# Editing a minibinder against holo-[acyl-carrier-protein] synthase

The target is bacterial holo-[acyl-carrier-protein] synthase, the enzyme that attaches a phosphopantetheine arm to acyl carrier protein. The binder is a helical miniprotein of 65 residues.

Target sequence: MARRWRLWPESNRPPCQNETSRDSRYLPEALLRPVAGVDLIEIARIAAVLKRHPQRFLDKVFTPAEVGYCRGRVPELAVRFAAKEAISKALGTGLKGIYFREMEIYNDRRGKPLVRLHGAAARRAGELGIATLEVSLSHTDELAIAQVVGLATGEGS

Starting binder sequence: SDMIEQAIFIMLVRGDIDMSPENFDRLASLSKEQLIDEAKKLLEKYANSPDAVRAIKSFIDQLKQ

Predicted structure:
Amino acid sequence: MARRWRLWPESNRPPCQNETSRDSRYLPEALLRPVAGVDLIEIARIAAVLKRHPQRFLDKVFTPAEVGYCRGRVPELAVRFAAKEAISKALGTGLKGIYFREMEIYNDRRGKPLVRLHGAAARRAGELGIATLEVSLSHTDELAIAQVVGLATGEGS
Amino acid sequence: SDMIEQAIFIMLVRGDIDMSPENFDRLASLSKEQLIDEAKKLLEKYANSPDAVRAIKSFIDQLKQ
């Protein structure tokens, strides 16, 4: 099922007259707050953990689809690890009750990274009124970074 | 126990602690009470690393929930 993220009022019509979308009477905009997370990790640390715990690390942290996509490329595993950390910060959960496998990074046909949430991660996003999270991934030879942003409509606690 | 193993991997990736595969296997088989005792020993071992102490204390707090 295709998802569409909406930034405009329910009618989805353009303002007809002098009305603007910034009017406080637009509930989504009046209730929206940004959520964000960022994480930076050393690729060598992912490599070291993978070397010492090759199967257990992959099984406990990544989905089978993520492992298949990465094909053993350590920088790709590293940016996905950083992305899961960043998502947990954006959801305000840290490590509490959410599996890293529930914060899945996948790619569209052009290779753009996307976020798919499952289980407790998805329920937390629903509590916050987050329809989508956007992710950006980058790395050097030494460092991997992931940044996540979204808009929340629920009360953060 | 998958949540516990995940928490340990996060500490390993961050470089807060180090652990052999054999010690990982042993810790992964422990009860929460036994694991709290082992985590307190890790606090002593890593007492001179503020990042490690902070991470291990957070881990203990999760185990007590």

The site on the target combines hydrophobic residues (Ile46, Val49, Phe57, Val61, Phe81, Phe100) with basic ones (Arg45, Arg52, Arg56, Lys60, Arg101). It also includes His53, Glu85 and a loop from Leu95 to Tyr99.

All structures and effects on binding are computed from a model's judgment of the interface, not measured. Each variant is made from and compared with the working design, the best so far.

## Variant 1: V13I

What happens when binder Val13, in helix 1, becomes isoleucine?

Result: The modelled interface deteriorates sharply. Both side chains touch target Ile46, Val49, Phe57 and Phe81, but binder Pro21 loses contact with target His53. The pocket may be too snug for an extra carbon.

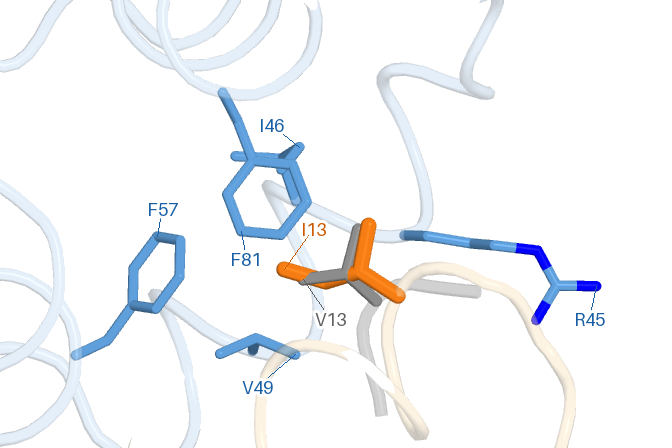
V13I, with the old side chain gray, the new one orange, and target Arg45, Ile46, Val49, Phe57 and Phe81 blue. Only one of the repeated predictions is pictured each time, with dashes for its possible hydrogen bonds; the text goes by what most predictions agree on, which may be fewer bonds.

## Variant 2: F24D

How does aspartate fare in place of binder Phe24, in helix 2?

Result: The modelled interface gets much worse. Phenylalanine rests against target His53 and Arg56, whereas the variant cannot be placed reliably. A negative charge seems no substitute for the ring, even near an arginine.

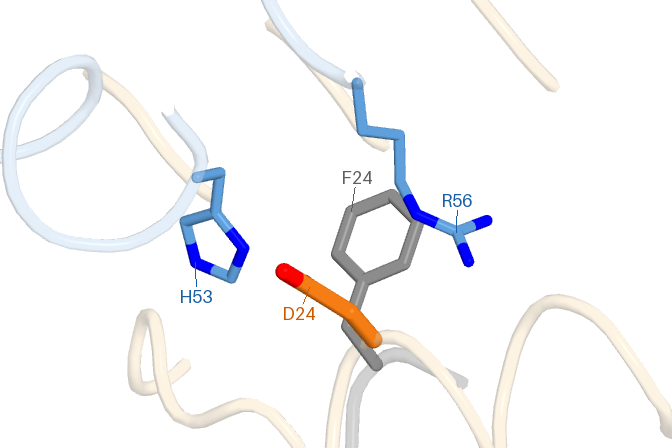
F24D overlaid on the earlier pose, with target His53 and Arg56.

## Variant 3: M3V

What if binder Met3, early in helix 1, becomes valine?

Result: The modelled interface deteriorates. Methionine lies along target Gly97, Ile98 and Tyr99, while valine reaches only Tyr99. The branched side chain is probably too short to follow the loop.

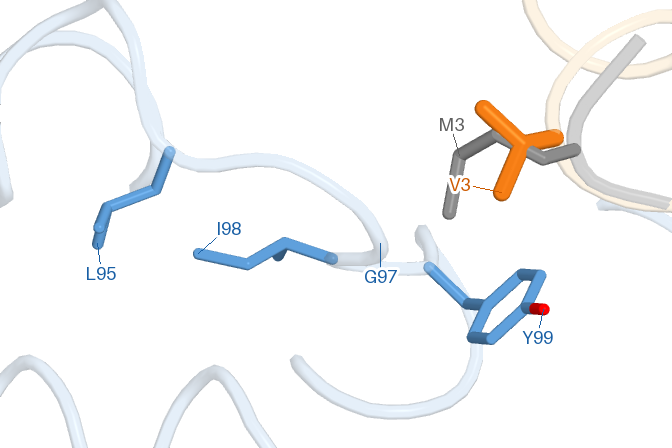
M3V beside target Leu95, Gly97, Ile98 and Tyr99.

## Variant 4: D25Q

What does glutamine do in place of binder Asp25, in helix 2?

Result: There is a large deterioration in the modelled interface. The salt bridge to target Arg56 disappears, and neutral glutamine finds no lasting partner. The binder also shifts, and its Phe9 loses target Val61.

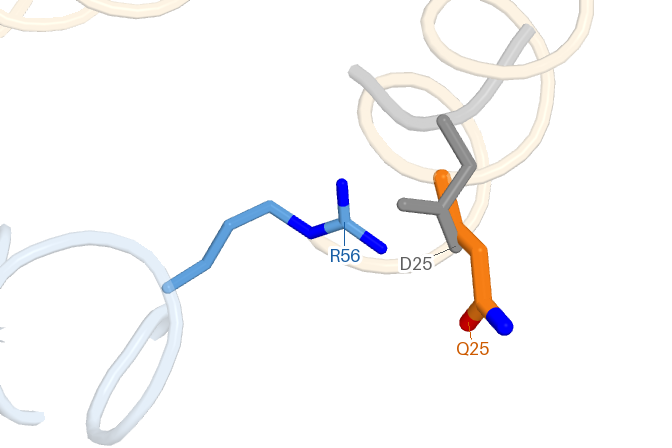
D25Q with target Arg56.

## Variant 5: D25A

How does alanine, small and helix-friendly, compare with binder Asp25?

Result: The modelled interface again deteriorates greatly. Alanine cannot form the salt bridge to target Arg56, and the binder's placement becomes uncertain. Both neutral replacements suggest that the charge pair matters.

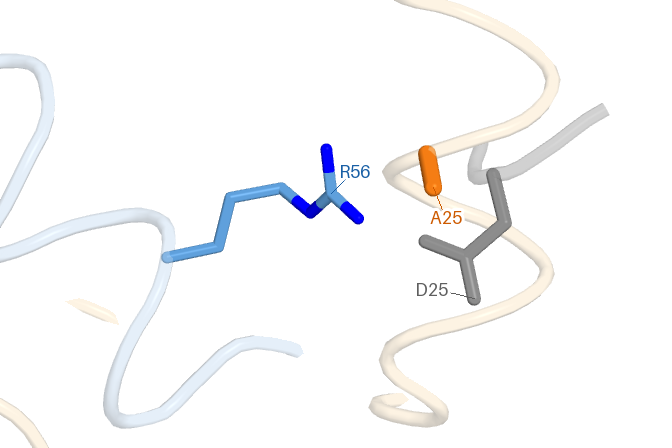
D25A superimposed on the earlier pose, with target Arg56.

## Variant 6: F9N

What follows when binder Phe9, in helix 1, becomes asparagine?

Result: The modelled interface suffers badly. Phenylalanine nestles among target Val49, His53, Arg56, Phe57, Lys60 and Val61, but asparagine yields no dependable arrangement. A small polar amide probably leaves this hydrophobic surface poorly covered.

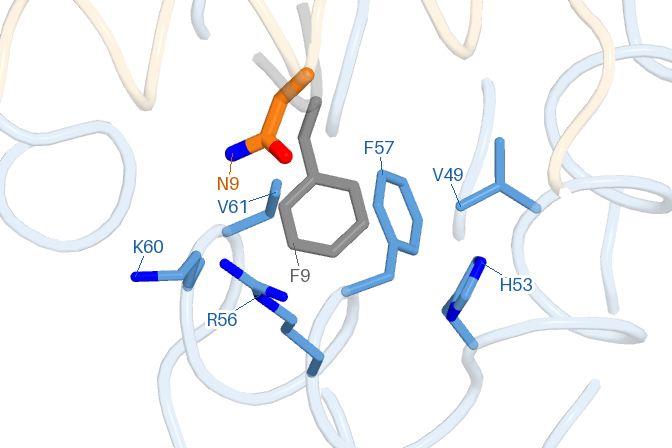
F9N among target Val49, His53, Arg56, Phe57, Lys60 and Val61.

## Variant 7: F9D

And if binder Phe9 becomes aspartate?

Result: A steep decline in the modelled interface follows. The ring's packing around target Phe57 gives way to an uncertain pose. Burying a charge likely costs more than target Arg56 and Lys60 could repay.

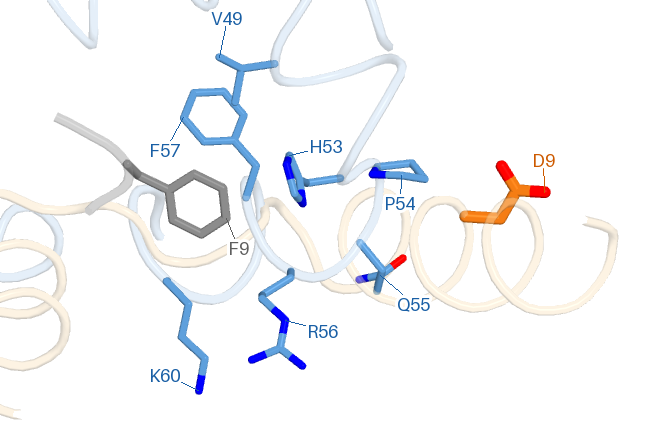
F9D overlaid on the earlier pose, with target residues including Val49, His53, Arg56, Phe57 and Lys60.

## Variant 8: M3H

What comes of replacing binder Met3 with histidine?

Result: The modelled interface worsens. Histidine keeps the contacts with target Gly97, Ile98 and Tyr99 and adds a hydrogen bond to Tyr99, so the contacts do not explain the decline.

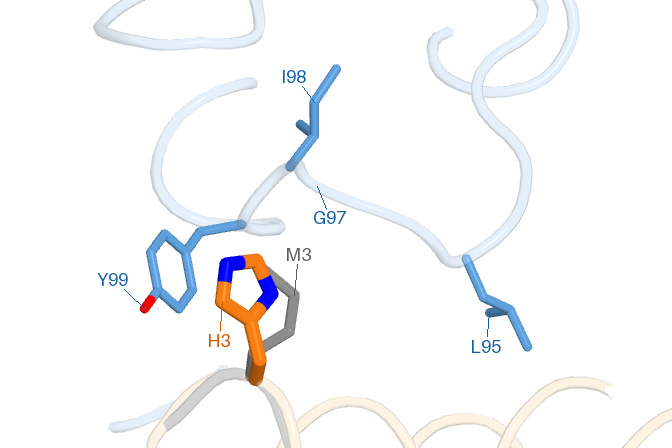
M3H beside target Leu95, Gly97, Ile98 and Tyr99.

## Variant 9: P21S

What if binder Pro21, in helix 2, becomes serine?

Result: The modelled interface deteriorates severely. Proline leans on target Arg52 and His53, while serine makes no consistent contact. Binder Phe9 and Val13 also lose target Val61 and Val49, respectively, suggesting that the loosening spreads to helix 1.

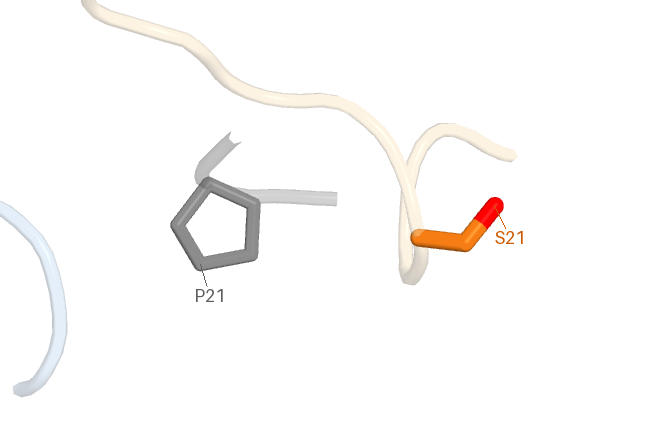
P21S, with the old binder superimposed on the new pose.

## Variant 10: E5H

How does histidine fare in place of binder Glu5, in helix 1?

Result: The modelled interface is far poorer, and the starting sequence remains the working design. Histidine still touches target Lys60 but loses glutamate's salt bridge to target Arg56, on which this design may depend.

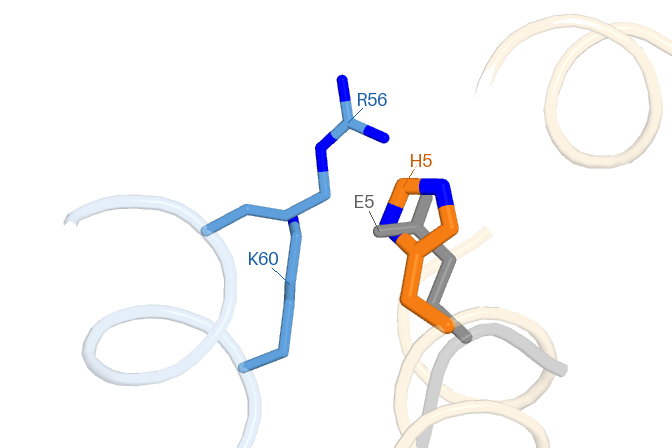
E5H with target Arg56 and Lys60.

## Variant 11: Q62F

What happens when binder Gln62, in helix 4, becomes phenylalanine?

Result: The modelled interface improves, and Q62F enters the working design. Glutamine only grazes target Leu95, whereas the ring lies against Leu95 and Lys96. Elsewhere, target Arg45 gains a backbone hydrogen bond with binder Arg14, packing with binder Asp16 and a salt bridge with binder Asp51, although binder Phe9 loses target Val61. The benefit may come partly from this wider resettling.

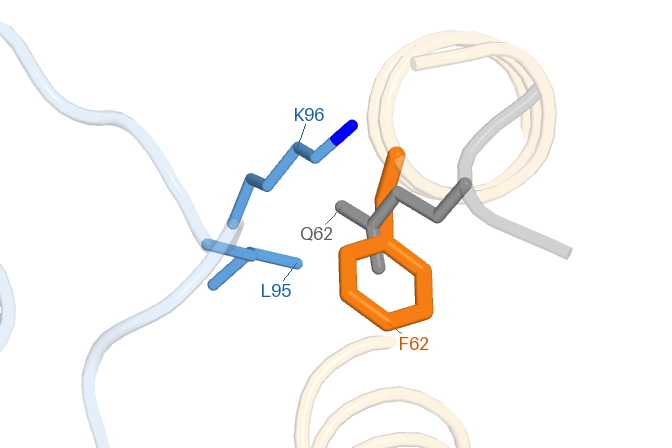
Q62F beside target Leu95 and Lys96.

## Variant 12: D16G

What if binder Asp16, in the loop after helix 1, becomes glycine?

Result: The edit improves the modelled interface and is carried forward alongside Q62F. Aspartate rests on target Arg45, which glycine hardly reaches, so direct contact does not explain the gain. Removing a negative charge or easing the loop's turn may help.

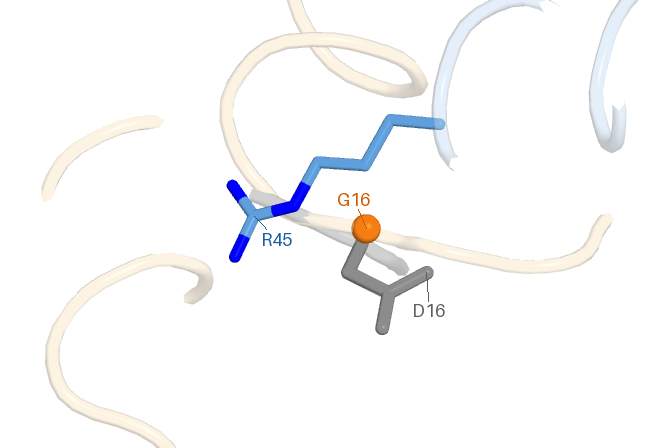
D16G with target Arg45.

## Variant 13: F9L

How does leucine compare with binder Phe9?

Result: The modelled interface holds level, and Phe9 stays. Leucine keeps target Arg56, Phe57 and Lys60 but loses Val49 and His53, while binder Ile10 gains target Phe81. Hydrophobic bulk seems to matter more here than aromaticity, though the polar replacements were made in the starting design.

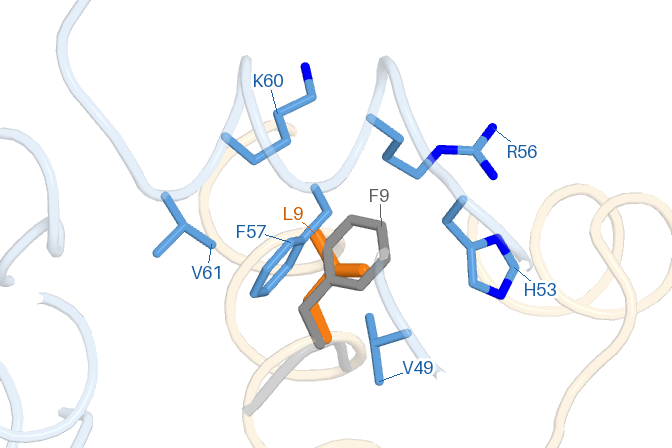
F9L among target Val49, His53, Arg56, Phe57, Lys60 and Val61.

## Variant 14: E5H

What does histidine at binder position 5 do alongside Q62F and D16G?

Result: The modelled interface is essentially unchanged, so Glu5 remains. Salt bridges to target Arg56 and Lys60 vanish, packing against Lys60 persists, and binder Phe9 regains target Val61. The added contacts around target Arg45 and Lys96 may cushion an edit that was costly before.

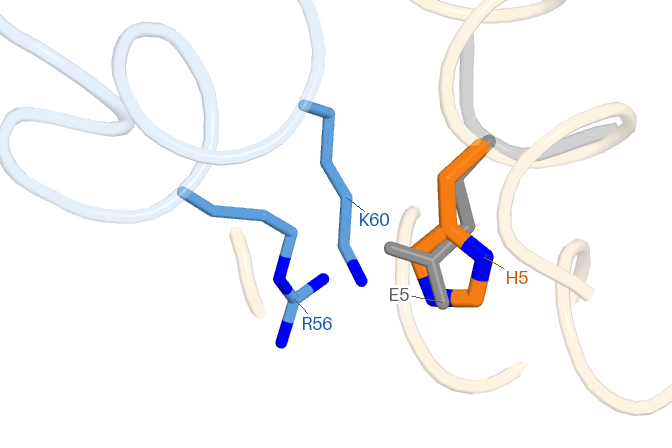
E5H near target Arg56 and Lys60.

## Variant 15: F24Y

What follows when binder Phe24 becomes tyrosine?

Result: Little changes in the modelled interface, and the edit is not kept. Either ring sits against target His53 and Arg56, suggesting that the aromatic face does the work and the hydroxyl adds little.

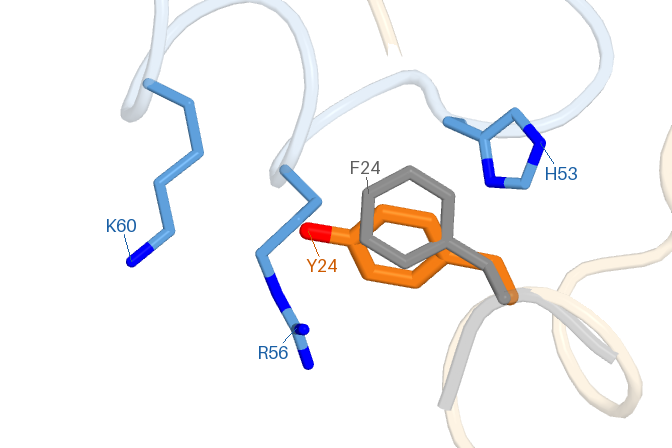
F24Y with target His53, Arg56 and Lys60.

## Variant 16: F62M

How does methionine fare in place of binder Phe62?

Result: The modelled interface stays about the same, and Phe62 is retained. Methionine gives up the ring's contact with target Lys96 and finds no stable replacement, while binder Phe9 regains target Val61. Touching Lys96 is thus unlikely to be the whole reason Q62F helps.

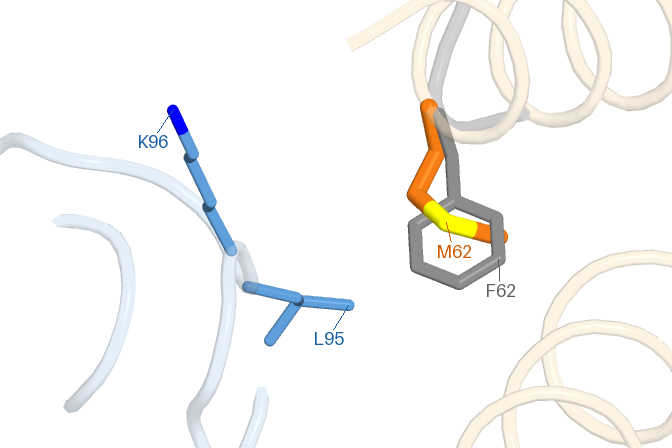
F62M beside target Leu95 and Lys96.

## Variant 17: G16E

What if binder Gly16 becomes glutamate?

Result: The modelled interface deteriorates sharply. Glycine brushes target Arg45, but glutamate holds no steady contact, and binder Asp51 loses its salt bridge to that arginine. Binder Phe9 regains target Val61, which is not enough. An acid in this loop may disturb the arrangement around Arg45.

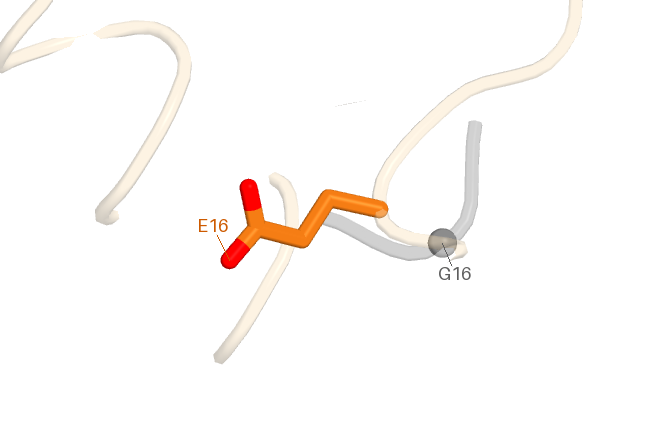
G16E, with the old binder overlaid on the new pose.

## Variant 18: G16N

And if binder Gly16 becomes asparagine?

Result: The modelled interface holds steady, so Gly16 stays. Asparagine lies against target Arg45 more fully than glycine does. Since a side chain of aspartate's size is tolerated, charge is the likelier drawback of both acids.

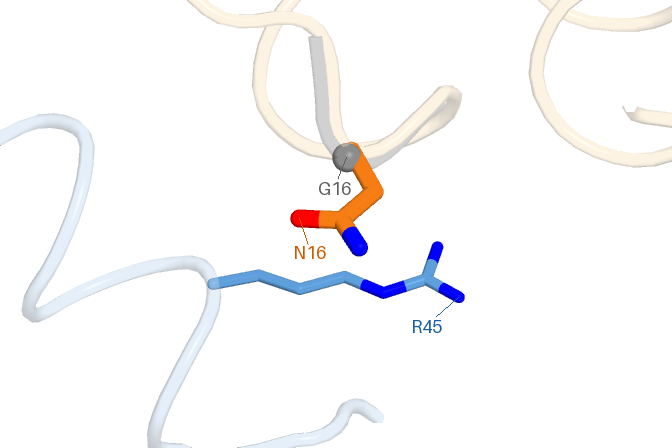
G16N with target Arg45.

## Variant 19: P21Q

What does glutamine do in place of binder Pro21?

Result: The modelled interface comes out about even, and Pro21 remains. Packing against target His53 is traded for a hydrogen bond to the backbone of target Arg52. Glutamine may reach where serine cannot, although the two edits were made in different working designs.

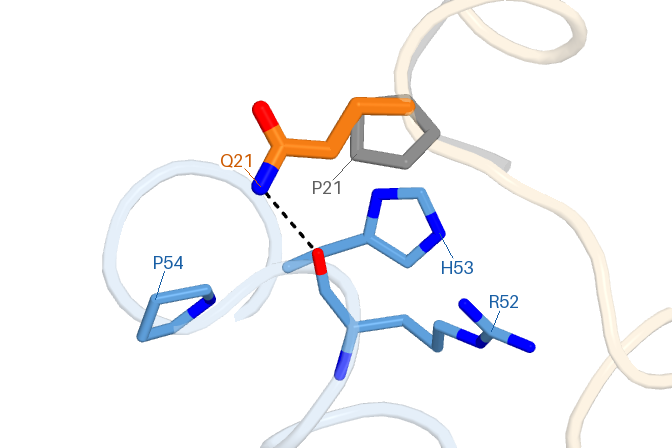
P21Q beside target Arg52, His53 and Pro54.

## The final design

The best design carries Q62F and D16G. Its modelled interface is greatly improved over the start and is predicted with confidence.

Final binder sequence: SDMIEQAIFIMLVRGGIDMSPENFDRLASLSKEQLIDEAKKLLEKYANSPDAVRAIKSFIDFLKQ

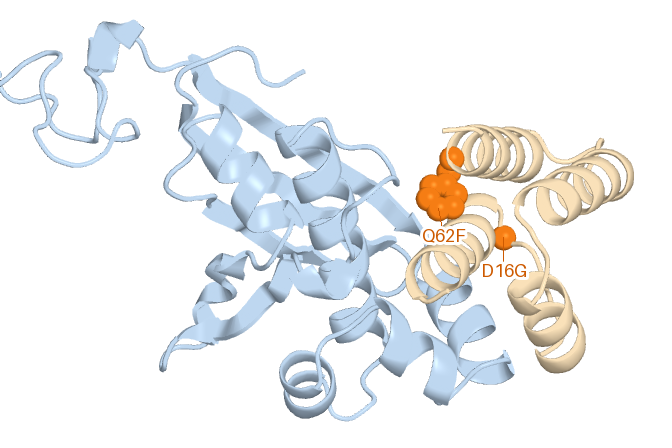
The final complex, with the target pale blue, the binder pale orange and the edits Q62F and D16G marked by orange spheres.

## What does this target want from a binder?

The predictions favor a hydrophobic face on binder helix 1: methionine at 3, phenylalanine or leucine at 9, and compact valine at 13. On the same helix, Gln6 hydrogen-bonds to the backbone of target Ile98 and Phe100, Ile10 touches target Leu95 and Phe100, and Arg14 pairs with target Glu85, though no variant tests these positions.

Around target His53 and Arg56, they favor a binder with an aromatic ring at 24, aspartate at 25, and proline at 21, where the final design also tolerates glutamine. Binder Glu5 matters greatly at the start but is replaceable by histidine later. Binder position 62 does best with a large hydrophobic residue, and position 16 with neutral glycine or asparagine.

The predictions disfavor small polar residues at binder position 9, isoleucine at 13, valine or histidine at 3, serine at 21 and loss of the charge at 25. Although the site is basic, acids help only where they fit: at 9, 16 and 24 they worsen the modelled interface.